Target, an SH3 domain-containing protein: MSKYRVIKSSKTDSDNPIVLHKGDKVICIEESSVDGDWAGWIYCKSENNEGWVPKQILNRNDDIGTVLEDYDAREFDIEVDEIIIMNKILNGWIWGTKQYDPLTKGWAPLNHLEEV

Starting binder, a nanobody (VHH): AVQLQASGGGFVQPGGSLRLSCAASGFTFDIYGFGWFRQAPGKEREFVSAISWNRGRQYYADSVKGRFTISRDNSKNTVYLQMNSLRAEDTATYYCARFPGPRIGLITEPSGYDVWGQGTQVTVSS

Predicted complex (target, then binder):
Amino acid sequence: MSKYRVIKSSKTDSDNPIVLHKGDKVICIEESSVDGDWAGWIYCKSENNEGWVPKQILNRNDDIGTVLEDYDAREFDIEVDEIIIMNKILNGWIWGTKQYDPLTKGWAPLNHLEEV
Amino acid sequence: AVQLQASGGGFVQPGGSLRLSCAASGFTFDIYGFGWFRQAPGKEREFVSAISWNRGRQYYADSVKGRFTISRDNSKNTVYLQMNSLRAEDTATYYCARFPGPRIGLITEPSGYDVWGQGTQVTVSS
Repeated sequence: MSKYRVIKSSKTDSDNPIVLHKGDKVICIEESSVDGDWAGWIYCKSENNEGWVPKQILNRNDDIGTVLEDYDAREFDIEVDEIIIMNKILNGWIWGTKQYDPLTKGWAPLNHLEEV
Repeated sequence: AVQLQASGGGFVQPGGSLRLSCAASGFTFDIYGFGWFRQAPGKEREFVSAISWNRGRQYYADSVKGRFTISRDNSKNTVYLQMNSLRAEDTATYYCARFPGPRIGLITEPSGYDVWGQGTQVTVSS
């Protein structure tokens, strides 16, 4: 698996991130910008939560989306020189684990990282 | 059209106060975060303050903590920056910007913002 070194710190907050399961129905409110680095997100409301969701994991019919795979929007804090083990990259973000804390998974911004 | 309009700048003596406003239109206000940045002549744009969409969590640059307060009024589609105890080094053009939600780790970075308003000038001088 690819490894990434943190070159710039970032902090997140505990915003109660949206968590979805395959087959869930959501209401799609607004799509992010259609161009550039901000493309590919839909703001959604579920029964229990709301948040931005990658449009690649939604099958939309009008304003109703069916979730195609499990999704957790949790970000984690990163500090310079930490190593992230990459699982996937989506829309300028990496989902992965910290090398020295492998029980914790989360999103981190790819532009704060360099591949090693 | 997606627009942000910053206003409320002016001339003020050191120790004075100003309140900046950022009026938003053309999009669903409640689902975005917002930030204030400033730029003095010959310097790079720097982060001042931000407020998230969810629960309105507030962020401040170290240089303004305790003096500035960011807030939002979703019923008026407006973000505010209350600036107290102003100093000469606060002199700059102040910009508001819209923060798309899935990138909270970028909330202090200009690259995390997708829409920028026109600036409003703040001048702190004796």

The site combines aromatic target residues, among them W38, W41, Y43, W52 and W93, with the acidic D13, E30 and E75. The nanobody's CDR1 lies against target E30 and W52, CDR2 reaches D13, and CDR3 spreads over the tryptophans while its backbone hydrogen-bonds to E75. Residues are numbered sequentially along each chain, not by an antibody scheme. Every structure and every effect on binding described here is predicted by computation rather than measured.

The double mutant S52G/R103Y has reduced predicted binding relative to the start. In the starting binder, S52 of CDR2 only grazes target D13, while R103 of CDR3 rests against target W38 and W93 and hydrogen-bonds to the N91 backbone. The mutant cannot be placed reliably, so contacts do not explain the loss, and neither substitution is kept.

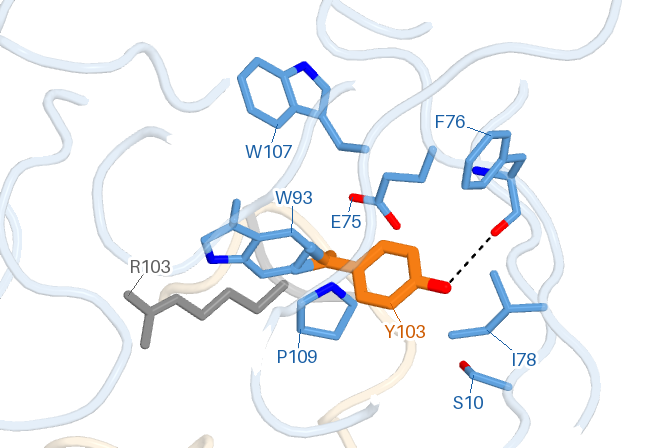
R103Y near target E75, W93 and W107, with the old side chain gray, the new one orange and target residues blue. Dashes in these pictures mark polar contacts in a single prediction; the description keeps to bonds found in a majority of the models.

R103F alone improves predicted binding and becomes the running best. The phenylalanine gives up the arginine's contacts with target W38 and N91, retains W93, and adds W41, A73, E75 and W107. A neutral, flat ring probably suits this tryptophan-lined pocket better than a charged group that is costly to remove from water.

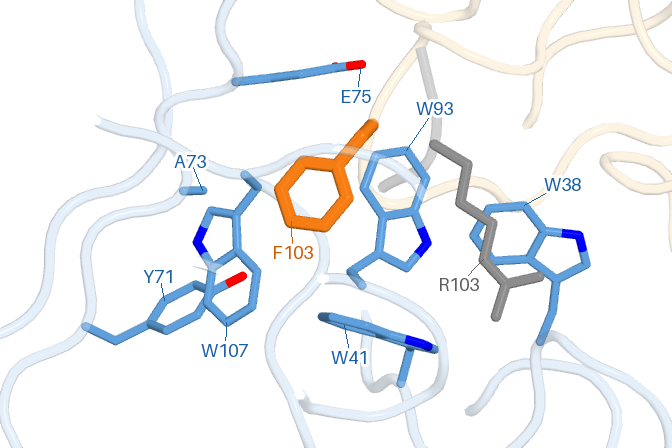
R103F among target W38, W41, A73, E75, W93 and W107.

With Y59A in CDR2, predicted binding is reduced. The tyrosine hydrogen-bonds to target D13, whereas alanine makes no lasting contact, and a salt bridge from binder R55 to target D15 also disappears. Y59, which is retained, may help seat CDR2 against this acidic loop.

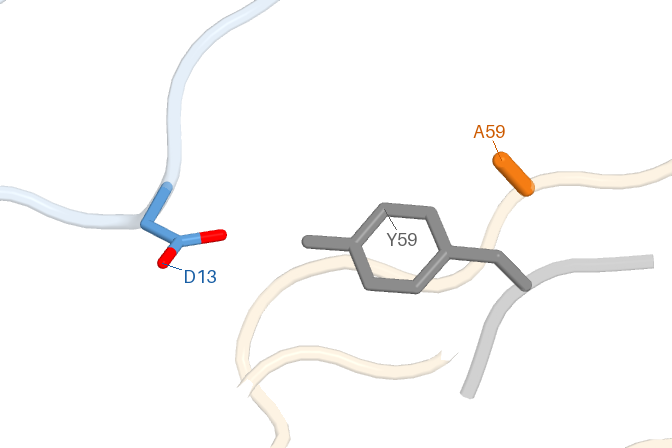
Y59A beside target D13.

R55G, also in CDR2, reduces predicted binding. Glycine cannot form the salt bridge to target D15, and a new contact between binder F103 and target W38 does not compensate. The cost may lie in the missing charge or in a more flexible loop; R55 stays.

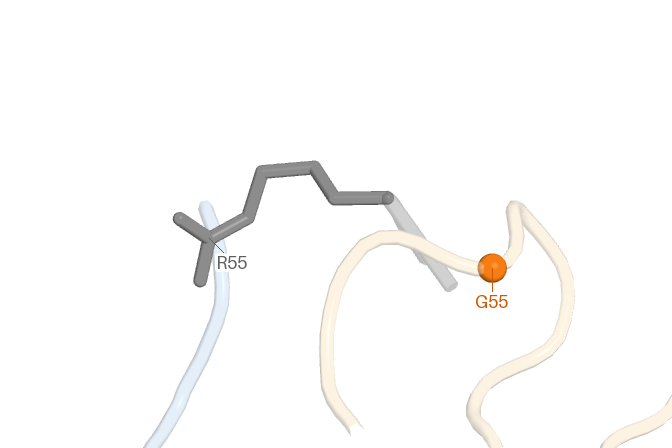
R55G, with the old binder laid onto the new pose and no target residue near enough to draw.

The pair I31V/I104T improves predicted binding and is carried forward. In CDR1, valine covers target E30, Y43 and W52 as isoleucine does, and its backbone hydrogen-bonds to W52. In CDR3, threonine replaces nonpolar contact with hydrogen bonds to target T12 and the D13 backbone, keeping its own backbone bond to E75. A hydroxyl plausibly fits this polar loop better, although neither substitution is tested alone. The gain comes despite lost contacts from binder R55, P100 and D114 to target D15, W52 and S33, respectively, so the R55 salt bridge appears dispensable here.

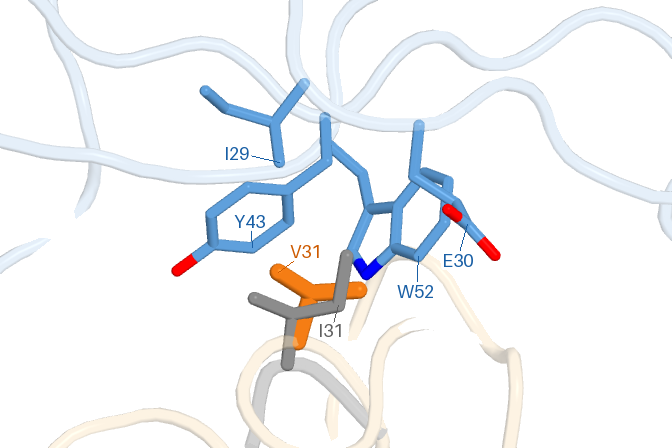
I31V against target E30, Y43 and W52.

Predicted binding is greatly reduced by F103E. Where the ring fills the pocket formed by target W41, W93 and W107, glutamate merely brushes E75, and binder T104 and G105 lose their backbone hydrogen bonds to that residue. A carboxylate is probably unwelcome among aromatic rings and beside another acid, and its exclusion may displace the adjoining backbone. F103 remains.

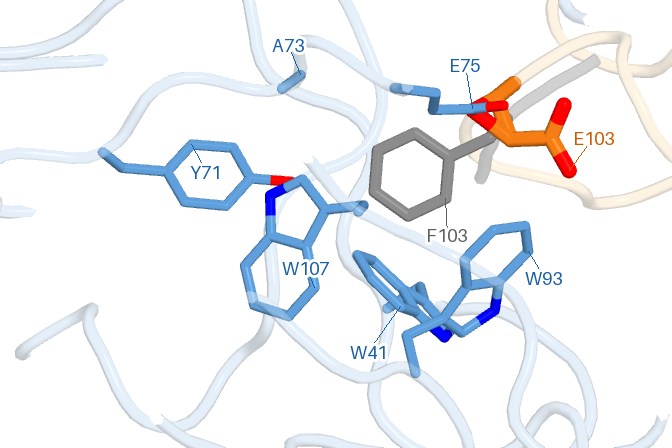
F103E with target W41, E75, W93 and W107.

R57S leaves predicted binding essentially unchanged. The CDR2 arginine lies against target D13 and forms a salt bridge with it; serine hydrogen-bonds to the same residue, while binder E109 gains contact with target H112. A neutral donor seems an adequate replacement in this setting, but with no advantage the running best keeps R57.

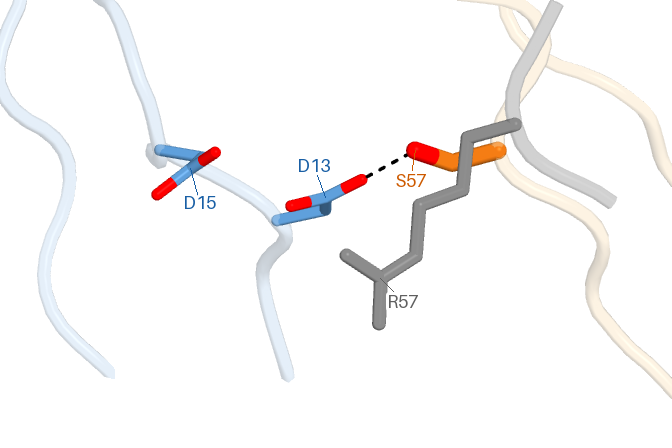
R57S near target D13 and D15.

For F103I, predicted binding is sharply reduced, and the mutant is set aside. No dependable model of its complex emerges to compare with the phenylalanine's pocket contacts. Since isoleucine is also nonpolar, hydrophobicity alone appears insufficient, and the reach and flatness of the ring may matter.

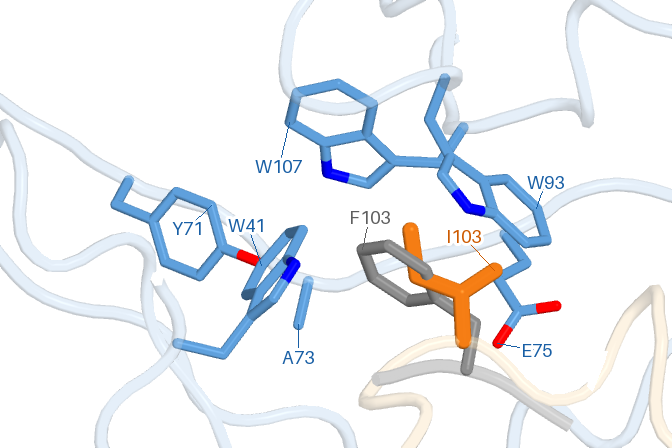
F103I with target W41, A73, W93 and W107.

G101W/L106S in CDR3 greatly reduces predicted binding. In the running best, G101 just reaches target W52, and L106 lies against target W38, W93, P109 and H112. The mutant's position on the target is uncertain. Tryptophan may crowd the loop, or serine may forfeit useful nonpolar contact, but the effects cannot be separated and both substitutions are dropped.

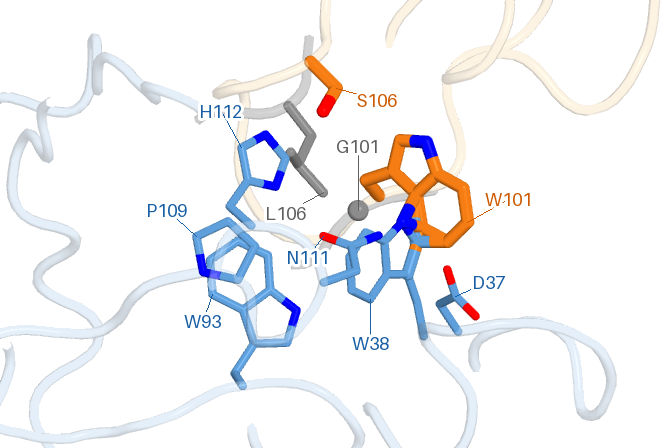
G101W/L106S near target W38, W93, P109 and H112.

With S52R/G105L, predicted binding is improved, giving a new running best. Serine 52 of the binder has no persistent partner, whereas arginine forms salt bridges to target D13 and D15 and hydrogen-bonds to the D13 backbone. Leucine preserves the glycine's backbone bond to target E75, adds one to S10, and nestles against S10, K11, T12, E75 and W93. Elsewhere, binder T104 gains contact with target D13 and S14, and target W52 trades its hydrogen bond with binder V31 for one with P100 and loses touch with binder W53. Both charge pairing and added packing could contribute.

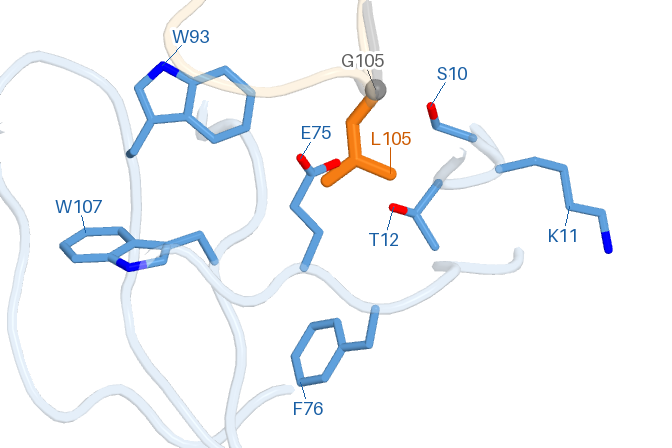
G105L among target S10, K11, T12, E75 and W93.

The mutant P102V/L105A shows about the same predicted binding and is not adopted. Valine keeps the proline's contacts with target W38, W41 and W52 but not W93. Alanine lets go of target S10 through T12, yet touches W93 and P109 and holds the backbone bond to E75; binder T104 loses its bond to target T12. Unless valine compensates, the leucine's bulk contributes less than its contacts suggest.

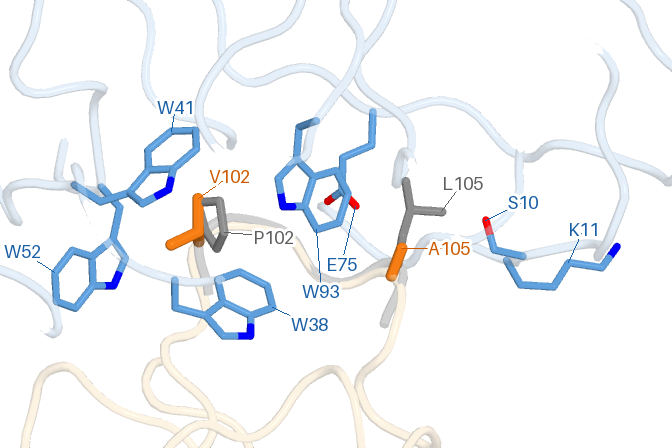
P102V/L105A with target S10, K11, W41, W52, E75 and W93.

G112D/D114N strongly reduces predicted binding and is discarded. The new aspartate engages target W38 and N111, where glycine only skims W38. Asparagine, however, loses the hydrogen bond to target S33 and the contact with W38 that D114 provides. More distant contacts shift too: although some form, binder R52, P100 and F103 lose interactions with target D15, W52 and A73, respectively. Local gains may thus be outweighed by a wider disturbance of the interface.

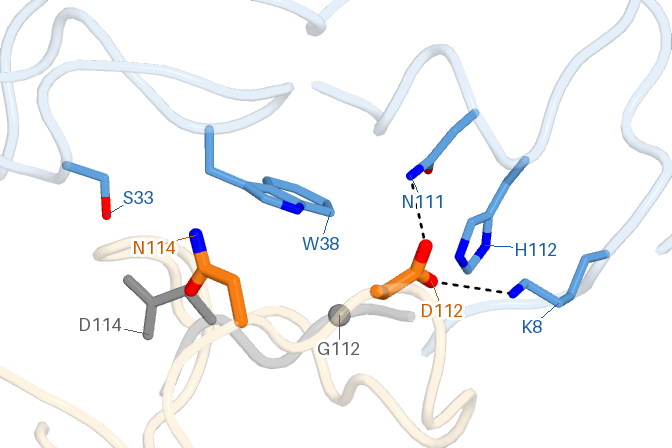
G112D/D114N near target S33, W38 and N111, with the old binder laid onto the new pose.

Replacing two CDR3 prolines, P100I/P102A, improves predicted binding, and both substitutions are kept. Isoleucine stays on target W38 and exchanges the proline's backbone bond to W52 for packing against it. Alanine retains target W41 and W52 while releasing W38 and W93. Binder V31 regains its backbone bond to target W52, although binder T104 and L106 lose some packing. Freeing the backbone from the proline rings may let the loop settle better, but neither substitution can be credited alone.

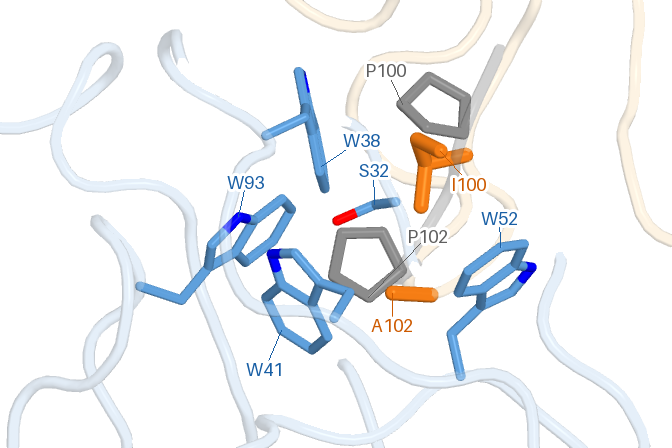
P100I/P102A among target W38, W41, W52 and W93.

Predicted binding is reduced for R57K/D114M, so the running best stands. Lysine keeps the salt bridge to target D13 but lacks the one that arginine by now makes to D15. Methionine still touches target W38 but loses the hydrogen bond to S33. Either missing polar contact could be responsible, though the earlier tolerance of R57S points tentatively to position 114.

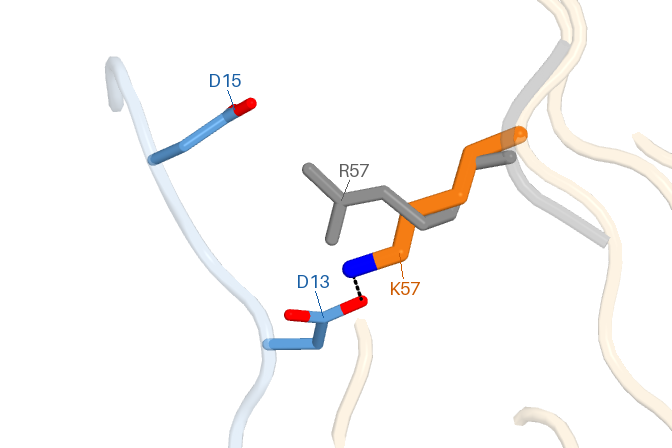
R57K beside target D13 and D15.

R52Y/F103W greatly reduces predicted binding. Tyrosine makes only glancing contact with target D13, giving up the arginine's salt bridges and hydrogen bond, and a renewed bridge from binder R55 to target D15 does not rescue the mutant. Tryptophan stays in the aromatic pocket, gaining target W38 and losing A73. Lost charge pairing is a likely cause, but an oversized ring may contribute.

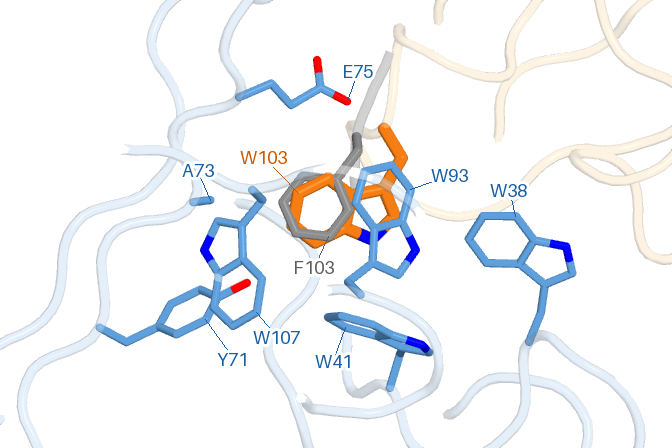
F103W among target W38, W41, A73, W93 and W107.

The best design overall therefore carries I31V/S52R/P100I/P102A/R103F/I104T/G105L. Its predicted binding is greatly improved over the start, and its interface is modelled with confidence.

Final sequence: AVQLQASGGGFVQPGGSLRLSCAASGFTFDVYGFGWFRQAPGKEREFVSAIRWNRGRQYYADSVKGRFTISRDNSKNTVYLQMNSLRAEDTATYYCARFIGAFTLLITEPSGYDVWGQGTQVTVSS

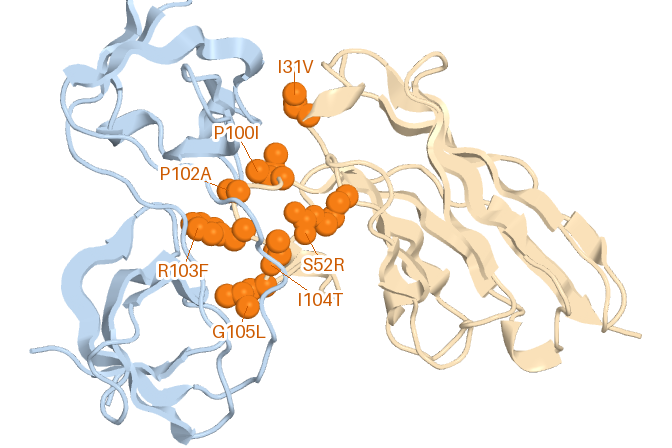
The whole final complex, with the target pale blue, the binder pale orange and side chains that differ from the start as orange spheres.

The predictions favor a binder that places phenylalanine at position 103, in the pocket of target W41, W93 and W107. Around it they favor nonpolar side chains at binder positions 100, 102 and 106 against the tryptophans, a small hydroxyl-bearing residue at 104, and a backbone at 104 and 105 that hydrogen-bonds to target E75. Leucine at 105 fits, though its bulk may be optional. The acidic loop at target D13 and D15 is best met by binder R52 and Y59, with R55 retained and some latitude at 57. At the edges, binder T28, V31 and Y32 hold the patch around target E30, and binder D114 links S33 and W38. Apart from positions 55, 57, 59 and 103, these preferences rest on paired substitutions or on contacts alone.

The predictions disfavor a charged or branched aliphatic side chain at 103 and the removal of the side chains at 55 or 59. From paired substitutions, they also caution against bulk at 101 with a polar 106, aromatic enlargement at 52 and 103 together, and replacement of D114.